# Side-chain requirements for a minibinder to a DUF6924 protein

## The site

A binder that covers nonpolar surface must also accommodate the charged groups around it. The chosen site on the DUF6924 domain-containing protein from *Tetrapyrgos nigripes* posed this problem, with a largely nonpolar helical segment lying among flexible loops, arginines and exposed backbone. All structures and effects described here were computed, and none rests on a binding measurement.

Target sequence: MPERNIALYISSSSITPERRAQIQHALDTTSTEHGQGPARPGWIEFVPDSNTWSIGMSSQDVHQKHSQENVPHYPRRPIIILDERTAQDGTLLVVSPAVDEETDQWKHVELRFALRRVPDTAMNLVIGNQTLEEYKSHVDEDGVFRWFKGSTVPNPDHD

Starting binder, 63 residues: MSLEYFKRRTRELEEEGNLDAFKEILARFLKEFYGMSEADVKALIKNVSEKAMKRFARELDED

Folding the sequences together gives this model.
Amino acid sequence: MPERNIALYISSSSITPERRAQIQHALDTTSTEHGQGPARPGWIEFVPDSNTWSIGMSSQDVHQKHSQENVPHYPRRPIIILDERTAQDGTLLVVSPAVDEETDQWKHVELRFALRRVPDTAMNLVIGNQTLEEYKSHVDEDGVFRWFKGSTVPNPDHD
Amino acid sequence: MSLEYFKRRTRELEEEGNLDAFKEILARFLKEFYGMSEADVKALIKNVSEKAMKRFARELDED
Repeated sequence: MPERNIALYISSSSITPERRAQIQHALDTTSTEHGQGPARPGWIEFVPDSNTWSIGMSSQDVHQKHSQENVPHYPRRPIIILDERTAQDGTLLVVSPAVDEETDQWKHVELRFALRRVPDTAMNLVIGNQTLEEYKSHVDEDGVFRWFKGSTVPNPDHD
Repeated sequence: MSLEYFKRRTRELEEEGNLDAFKEILARFLKEFYGMSEADVKALIKNVSEKAMKRFARELDED
């Protein structure tokens, strides 16, 4: 059994069990620009009680409790949150605090992603290839990252 | 490989500036802890830079 998975939480009561199953399936089967889908089924998974204490909480408060619980199976960052906007348009919120290079202190950082970008993004965040700040300049007008602006690499997601 | 060994070795390699050795132990970490295939690991670590190594080592205790 793999020793680590990325944690998913739910912060909106509008996320139905059927919607959760659809999102889990989509995350498990998503292709990425690197030819990477999920490393294995379920590597991004709902934590136990992922739809209890977190309902109605802010993303910052969800992450704070996640970090305080410090469960070895779930890295402290990134985490993924299904919130009210997820219920509306299917986009996912990614929270990954980062060290501010000038102050050497942790700061809260979050960004909204198209679902199909999440597995690749999570991998790059884990290994330090990218920070959420580096994705921010590429979001669409609606605040959602779908692909890199000006990239010569075709977007593997044609939707 | 234990997580404590991985963390200590990563800090040593970052201090030495040994990117190639870092990529090797990172590959092992990804396979053992995240269950990644060899092919996926190779594709992912190809783009790892010294900047990524420094960031990863600096943030390691929070992971």

The binder engaged the site mainly through its second and fourth helices. A script chose each substitution and applied it to the working design, the best obtained up to that point, which also served as the comparison.

## Helix 2 and the adjoining loop

The first design carried F33L. In helix 2, Phe33 had rested against the target's Glu3 and Arg4 and made backbone hydrogen bonds with both. The substitution was predicted to strengthen binding and entered the working design. Leu33 kept only the Arg4 interactions, while binder Phe56 lost contact with target Val126. These losses did not explain the gain, though leucine may have fitted the space better.

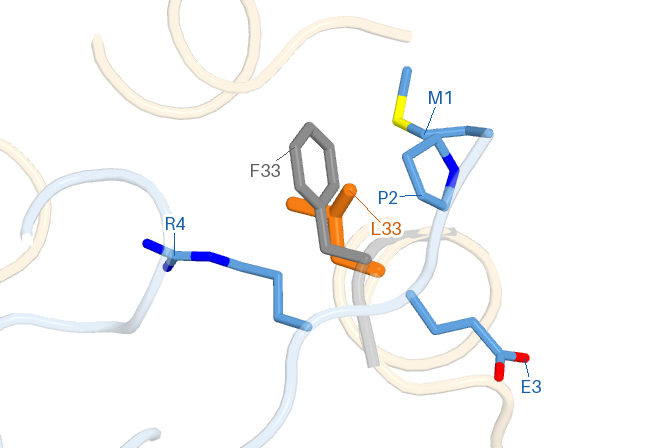
F33L beside target Met1, Glu3 and Arg4, with the old side chain gray, the new one orange and the target's residues blue. Here and below, any dashes link polar atoms that lie close in one sampled model; the text follows the consensus of the predictions, so the two can differ.

M36F changed a loop methionine that lay against target Gly37, Pro38 and Met123. Binding was predicted to weaken, so Met36 stayed. The ring reached Trp43 and kept Met123 but left Gly37 and Pro38. Despite contacts gained elsewhere, a rigid ring perhaps followed this target loop less well.

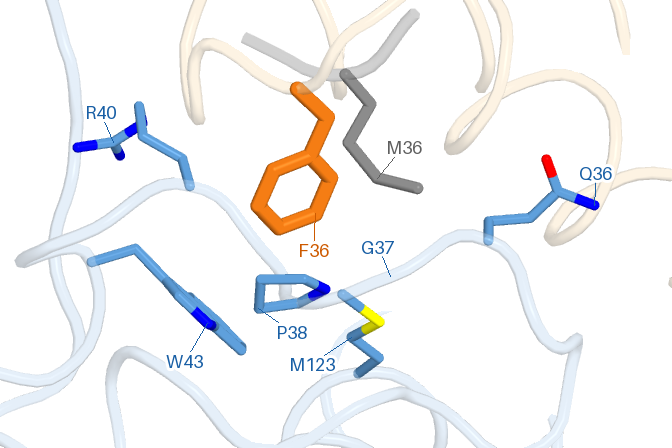
M36F with target Gly37, Pro38, Trp43 and Met123.

## Helix 4 at position 62

Near the end of helix 4, Glu62 leaned on target Trp106. Replacing it through E62L was predicted to diminish binding greatly, and the design was set aside. Leucine still met Trp106, and its backbone gained a hydrogen bond to target Arg76. The likely cost was the removal of negative charge near Arg76 and Arg77.

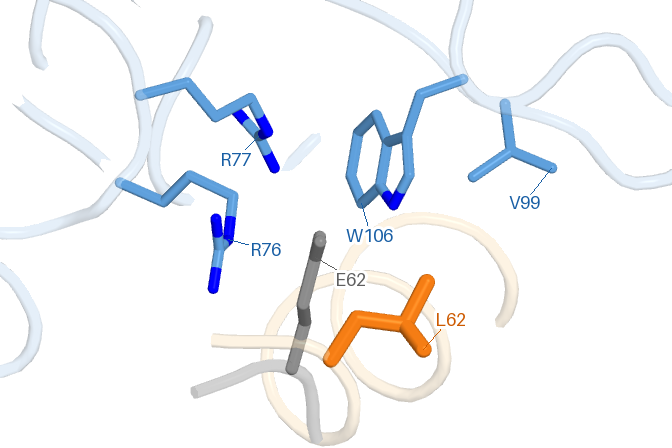
E62L with target Arg76, Arg77 and Trp106.

E62D shortened the same Trp106-contacting glutamate by a methylene group. This was predicted to boost binding, and Asp62 joined Leu33 in the working design. Aspartate retained Trp106, made the backbone hydrogen bond to Arg76, and formed salt bridges with Arg76 and Arg77. Since leucine had also made that hydrogen bond, the benefit probably came from a better-placed carboxylate.

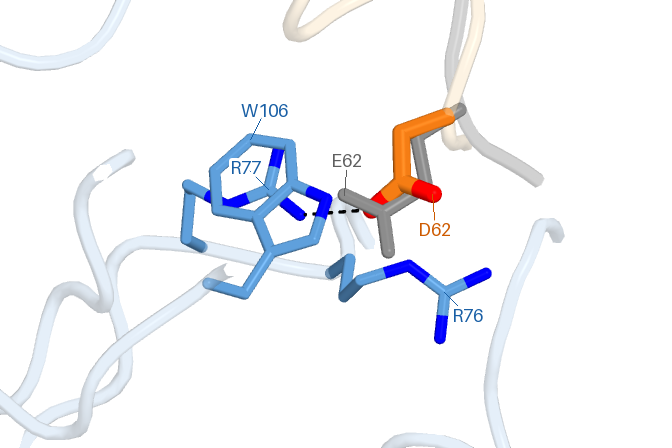
E62D with target Arg76, Arg77 and Trp106.

## Around the target's helical segment

L30E introduced an acid into helix 2, where Leu30 had covered target Ile127. It was predicted to weaken binding severely and was rejected. No reliable bound arrangement emerged, plausibly because burying a carboxylate against isoleucine costs hydration and offers no compensating charge.

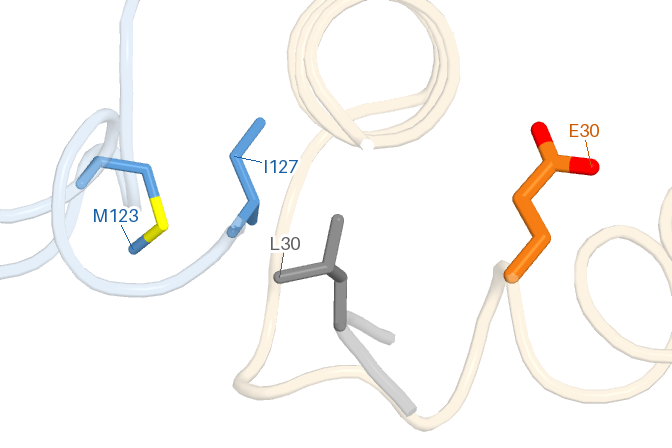
L30E, laid onto the earlier design's pose, with target Met123 and Ile127.

M36F was then tested in the Asp62 background, where Met36 still touched target Gly37, Pro38 and Met123. Predicted binding was essentially unchanged, and methionine remained. The ring now met Pro38 and Trp43, while binder Tyr34 lost Met123. It apparently traded one nonpolar contact for another, offering no advantage in either background.

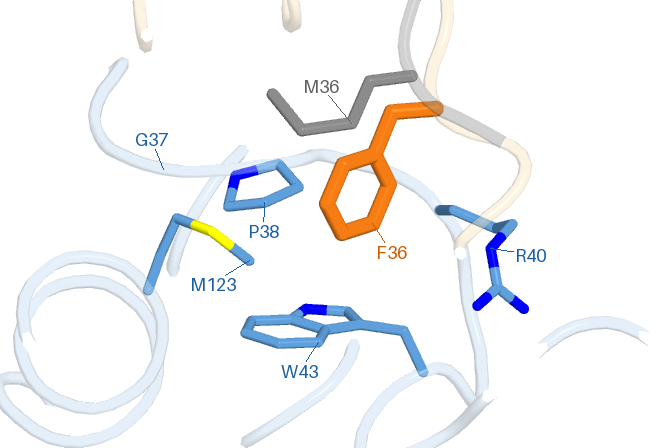
M36F with target Gly37, Pro38, Trp43 and Met123.

Asn47, a binder loop residue with no persistent target partner, was changed by N47K. The substitution was predicted to leave binding much as it was and was not kept. Lysine only grazed target Gln36 and Asn129, suggesting a peripheral position.

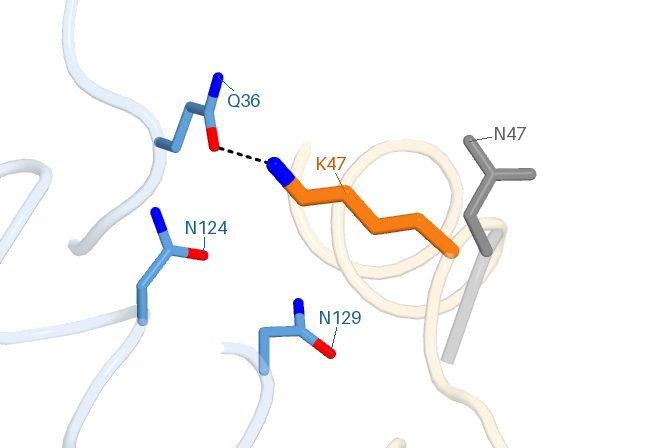
N47K with target Gln36 and Asn129.

R55K altered a helix 4 arginine that lay along target Gly128 and Thr131, hydrogen-bonded to the Gly128 backbone and formed a salt bridge with Glu134. Little change in binding was predicted, and Arg55 was retained. Lysine kept the packing and bonded to the backbone of target Leu125 instead, without the salt bridge. That ion pair thus seemed dispensable when a flexible, positive side chain could still reach the target backbone.

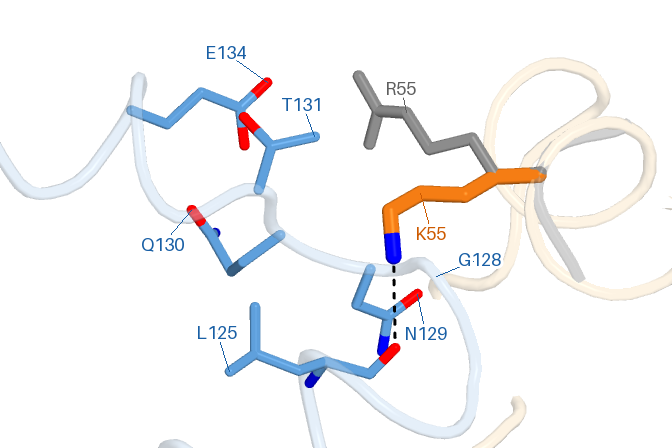
R55K with target Leu125, Gly128, Thr131 and Glu134.

Y34F removed the hydroxyl from Tyr34 of helix 2, which nestled among target Arg4, Pro38, Trp43, Met123 and Val126 and bonded through its backbone to Arg40. The design was predicted to diminish binding sharply and was discarded. Phenylalanine preserved nearly all these contacts, exchanging Pro38 for Pro75. The hydroxyl appeared to matter, but the contacts did not reveal why.

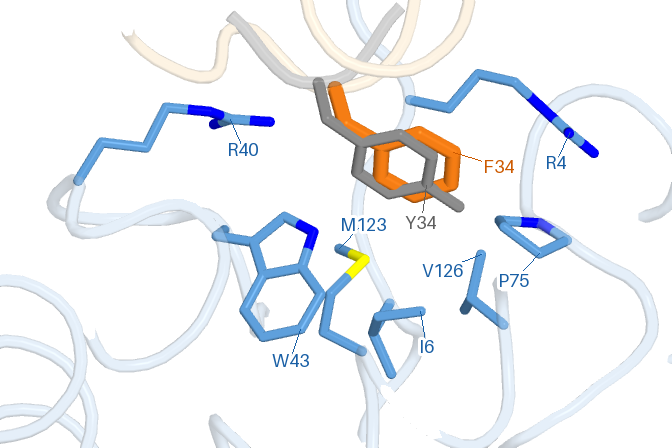
Y34F with target Arg4, Arg40, Trp43, Pro75, Met123 and Val126.

## The chain ends and the face of helix 4

The binder's C-terminal Asp63 formed a salt bridge with target Arg4, touched Pro75 and hydrogen-bonded to the Arg76 backbone. D63E had no appreciable predicted effect on binding and was not adopted. Glutamate preserved all these interactions and also lay against Arg76, so the extra length seemed easily accommodated.

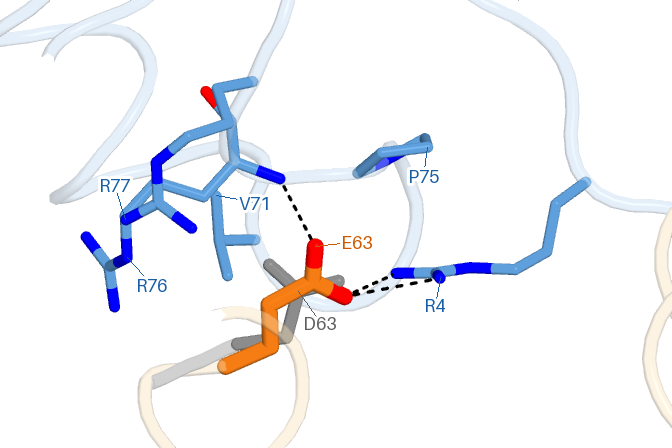
D63E with target Arg4, Pro75 and Arg76.

D63V placed a branched, nonpolar residue where aspartate had linked target Arg4, Pro75 and Arg76. It was predicted to weaken binding, and Asp63 stayed. Valine merely brushed the target, and polar contacts shifted along helix 4, where Arg58 lost its salt bridge to target Asp104. The acid had probably anchored this end of the binder.

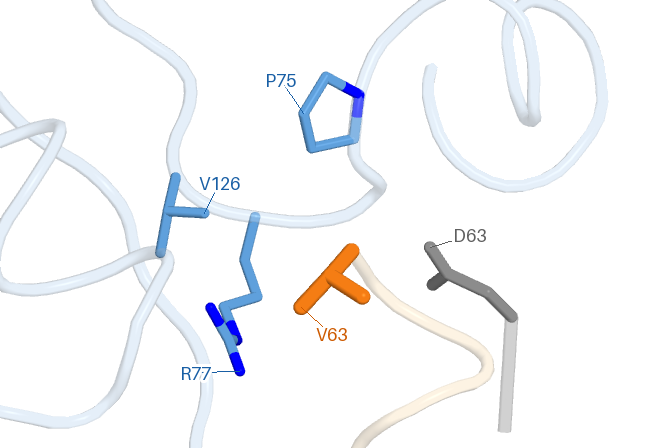
D63V with target Pro75, Arg77 and Val126, the old binder laid onto the new pose.

In helix 1, L3H replaced a leucine in only glancing contact with target Met1, Arg4 and Pro72. The substitution was predicted to diminish binding and was dropped. Histidine still skimmed Met1 and Arg4. Such faint contacts explained little, and an effect on the binder's own helix was possible.

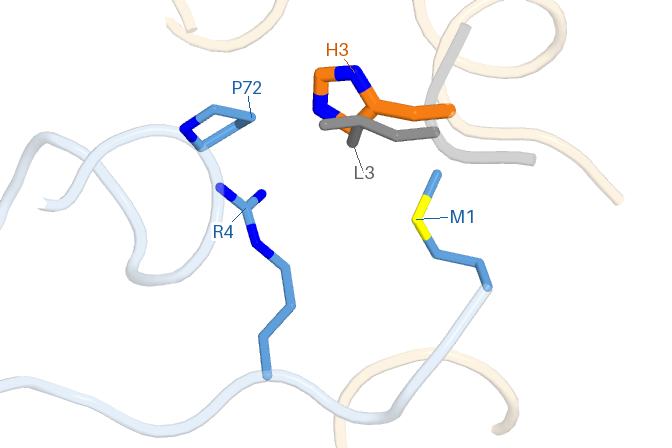
L3H with target Met1, Arg4 and Pro72.

D63T exchanged the terminal aspartate, partner of target Arg4 and Arg76, for a neutral polar residue. Binding was predicted to weaken greatly, leaving the working design unchanged. Threonine touched target Val126 and bonded to Arg4 through its backbone, but the Arg4 salt bridge vanished, as did that between binder Asp62 and target Arg77. A hydroxyl apparently could not replace the charge.

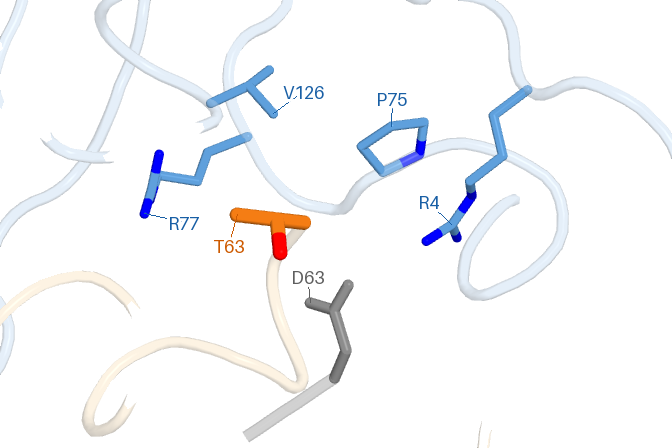
D63T with target Arg4, Pro75, Arg77 and Val126, the old binder laid onto the new pose.

E59R reversed the charge of a helix 4 residue that touched target Trp106 and bonded through its backbone to Arg77. Predicted binding stayed about level, and Glu59 was kept. Arginine preserved both interactions, lay against Arg77 and reached the backbone of target Leu125. These additions may have offset any repulsion, or charge may have mattered little here.

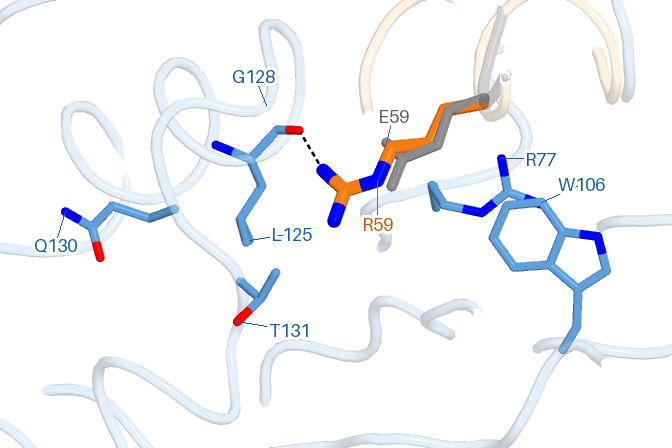
E59R with target Arg77, Trp106 and Leu125.

Its neighbor Arg58, in contact with target Val99 and paired with Asp104, was replaced in R58F. This was predicted neither to boost nor to diminish binding noticeably, and it was not carried forward. The ring settled against Val99 and Trp106, so nonpolar contact perhaps compensated for the lost salt bridge.

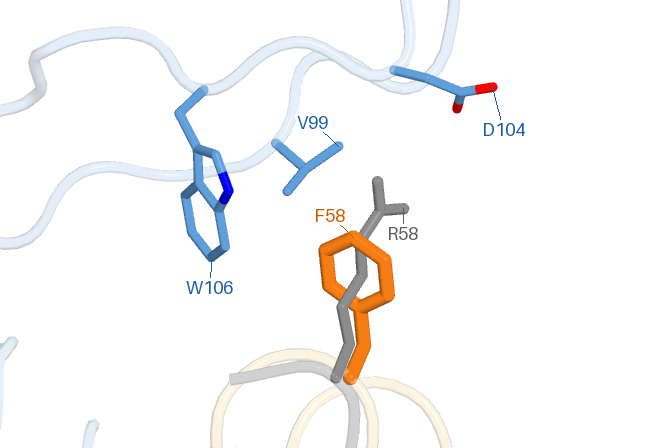
R58F with target Val99, Asp104 and Trp106.

R55Y put an aromatic ring where arginine had engaged target Gly128, Thr131 and Glu134. A large weakening of binding was predicted, and the design was rejected. Tyrosine touched Arg77 and Gly128 without hydrogen-bonding to the target backbone. Binder Lys51 picked up Glu134, but Glu59 lost its contacts and Asp63 its Arg4 salt bridge, suggesting that the ring disturbed the seating of helix 4.

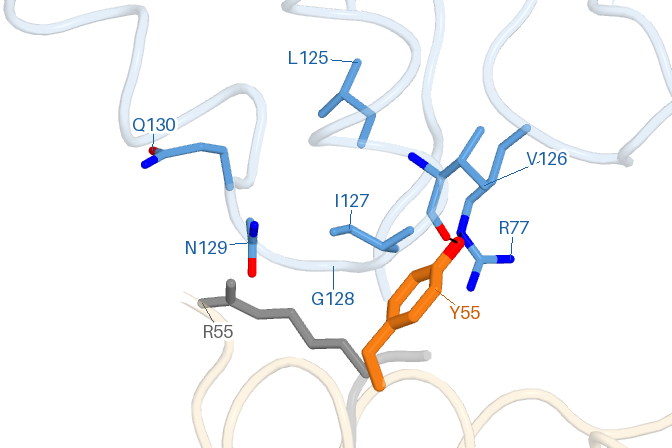
R55Y with target Arg77, Leu125 and Gly128.

R55F replaced the same arginine, and its links to target Gly128, Thr131 and Glu134, with a wholly nonpolar ring. It was predicted to diminish binding drastically, so Arg55 remained. The binder could not be placed on the target with any certainty. With the lysine and tyrosine results, this implied a need for a slender, positive hydrogen-bond donor.

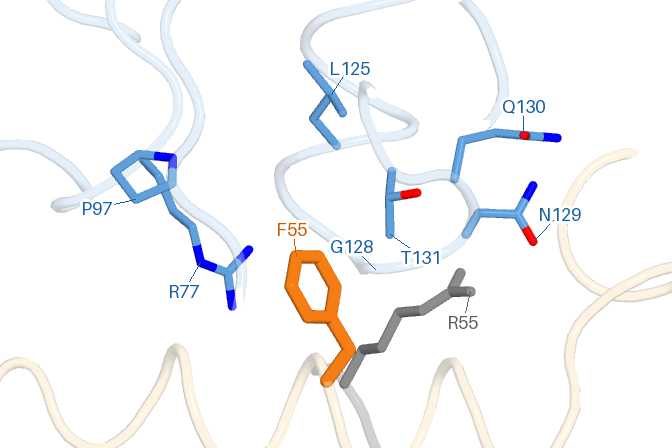
R55F with target Arg77, Leu125, Gly128 and Thr131.

D63L substituted leucine for the aspartate that joined target Arg4, Pro75 and Arg76. This was predicted to weaken binding and was not kept. Leucine made only a backbone hydrogen bond to Arg4. Loss of charge was the likely cause for all the neutral replacements here, although it did not explain why threonine fared worst.

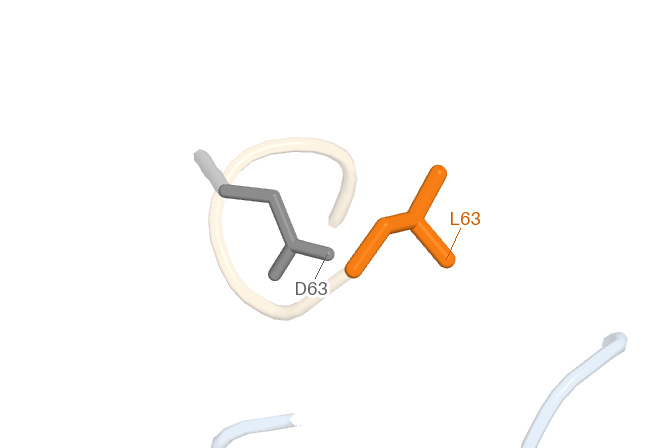
D63L, with the old binder laid onto the new pose and no target residue close enough to be drawn.

## What the site asks of a binder

The best design combined F33L and E62D. It was predicted to bind far more strongly than the starting binder, and its modelled interface was well defined.

Final sequence: MSLEYFKRRTRELEEEGNLDAFKEILARFLKELYGMSEADVKALIKNVSEKAMKRFARELDDD

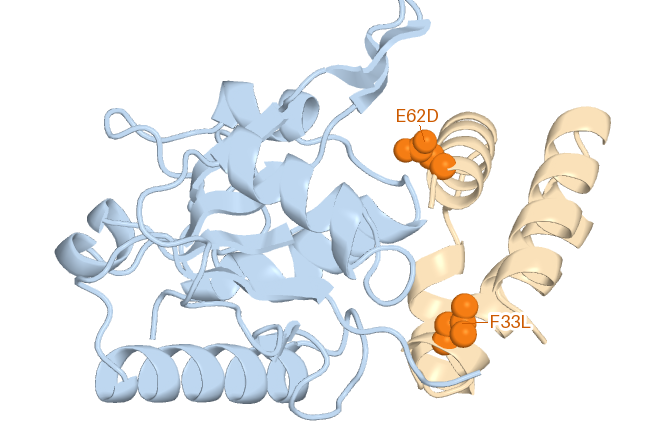
The final complex, with the target pale blue, the binder pale orange and the side chains that differ from the start as orange spheres.

The predictions favored a nonpolar cover over target Met123, Val126 and Ile127, supplied by binder Leu30, Tyr34 and Met36 together with the unvaried Leu26, Leu44 and Phe56. Position 34 preferred tyrosine with its hydroxyl, position 33 preferred leucine to phenylalanine, and position 36 gained nothing from a ring.

Around this patch, they favored acids at the binder's C-terminus: aspartate at 62 for target Arg76 and Arg77, and aspartate or glutamate at 63 for target Arg4. Position 55 called for arginine or lysine beside target Gly128, whereas positions 47, 58 and 59 tolerated the substitutions tried. On this computed evidence, the changes to avoid were an acid at 30, phenylalanine at 34, an aromatic ring at 55, neutral side chains at 62 or 63, and histidine at 3.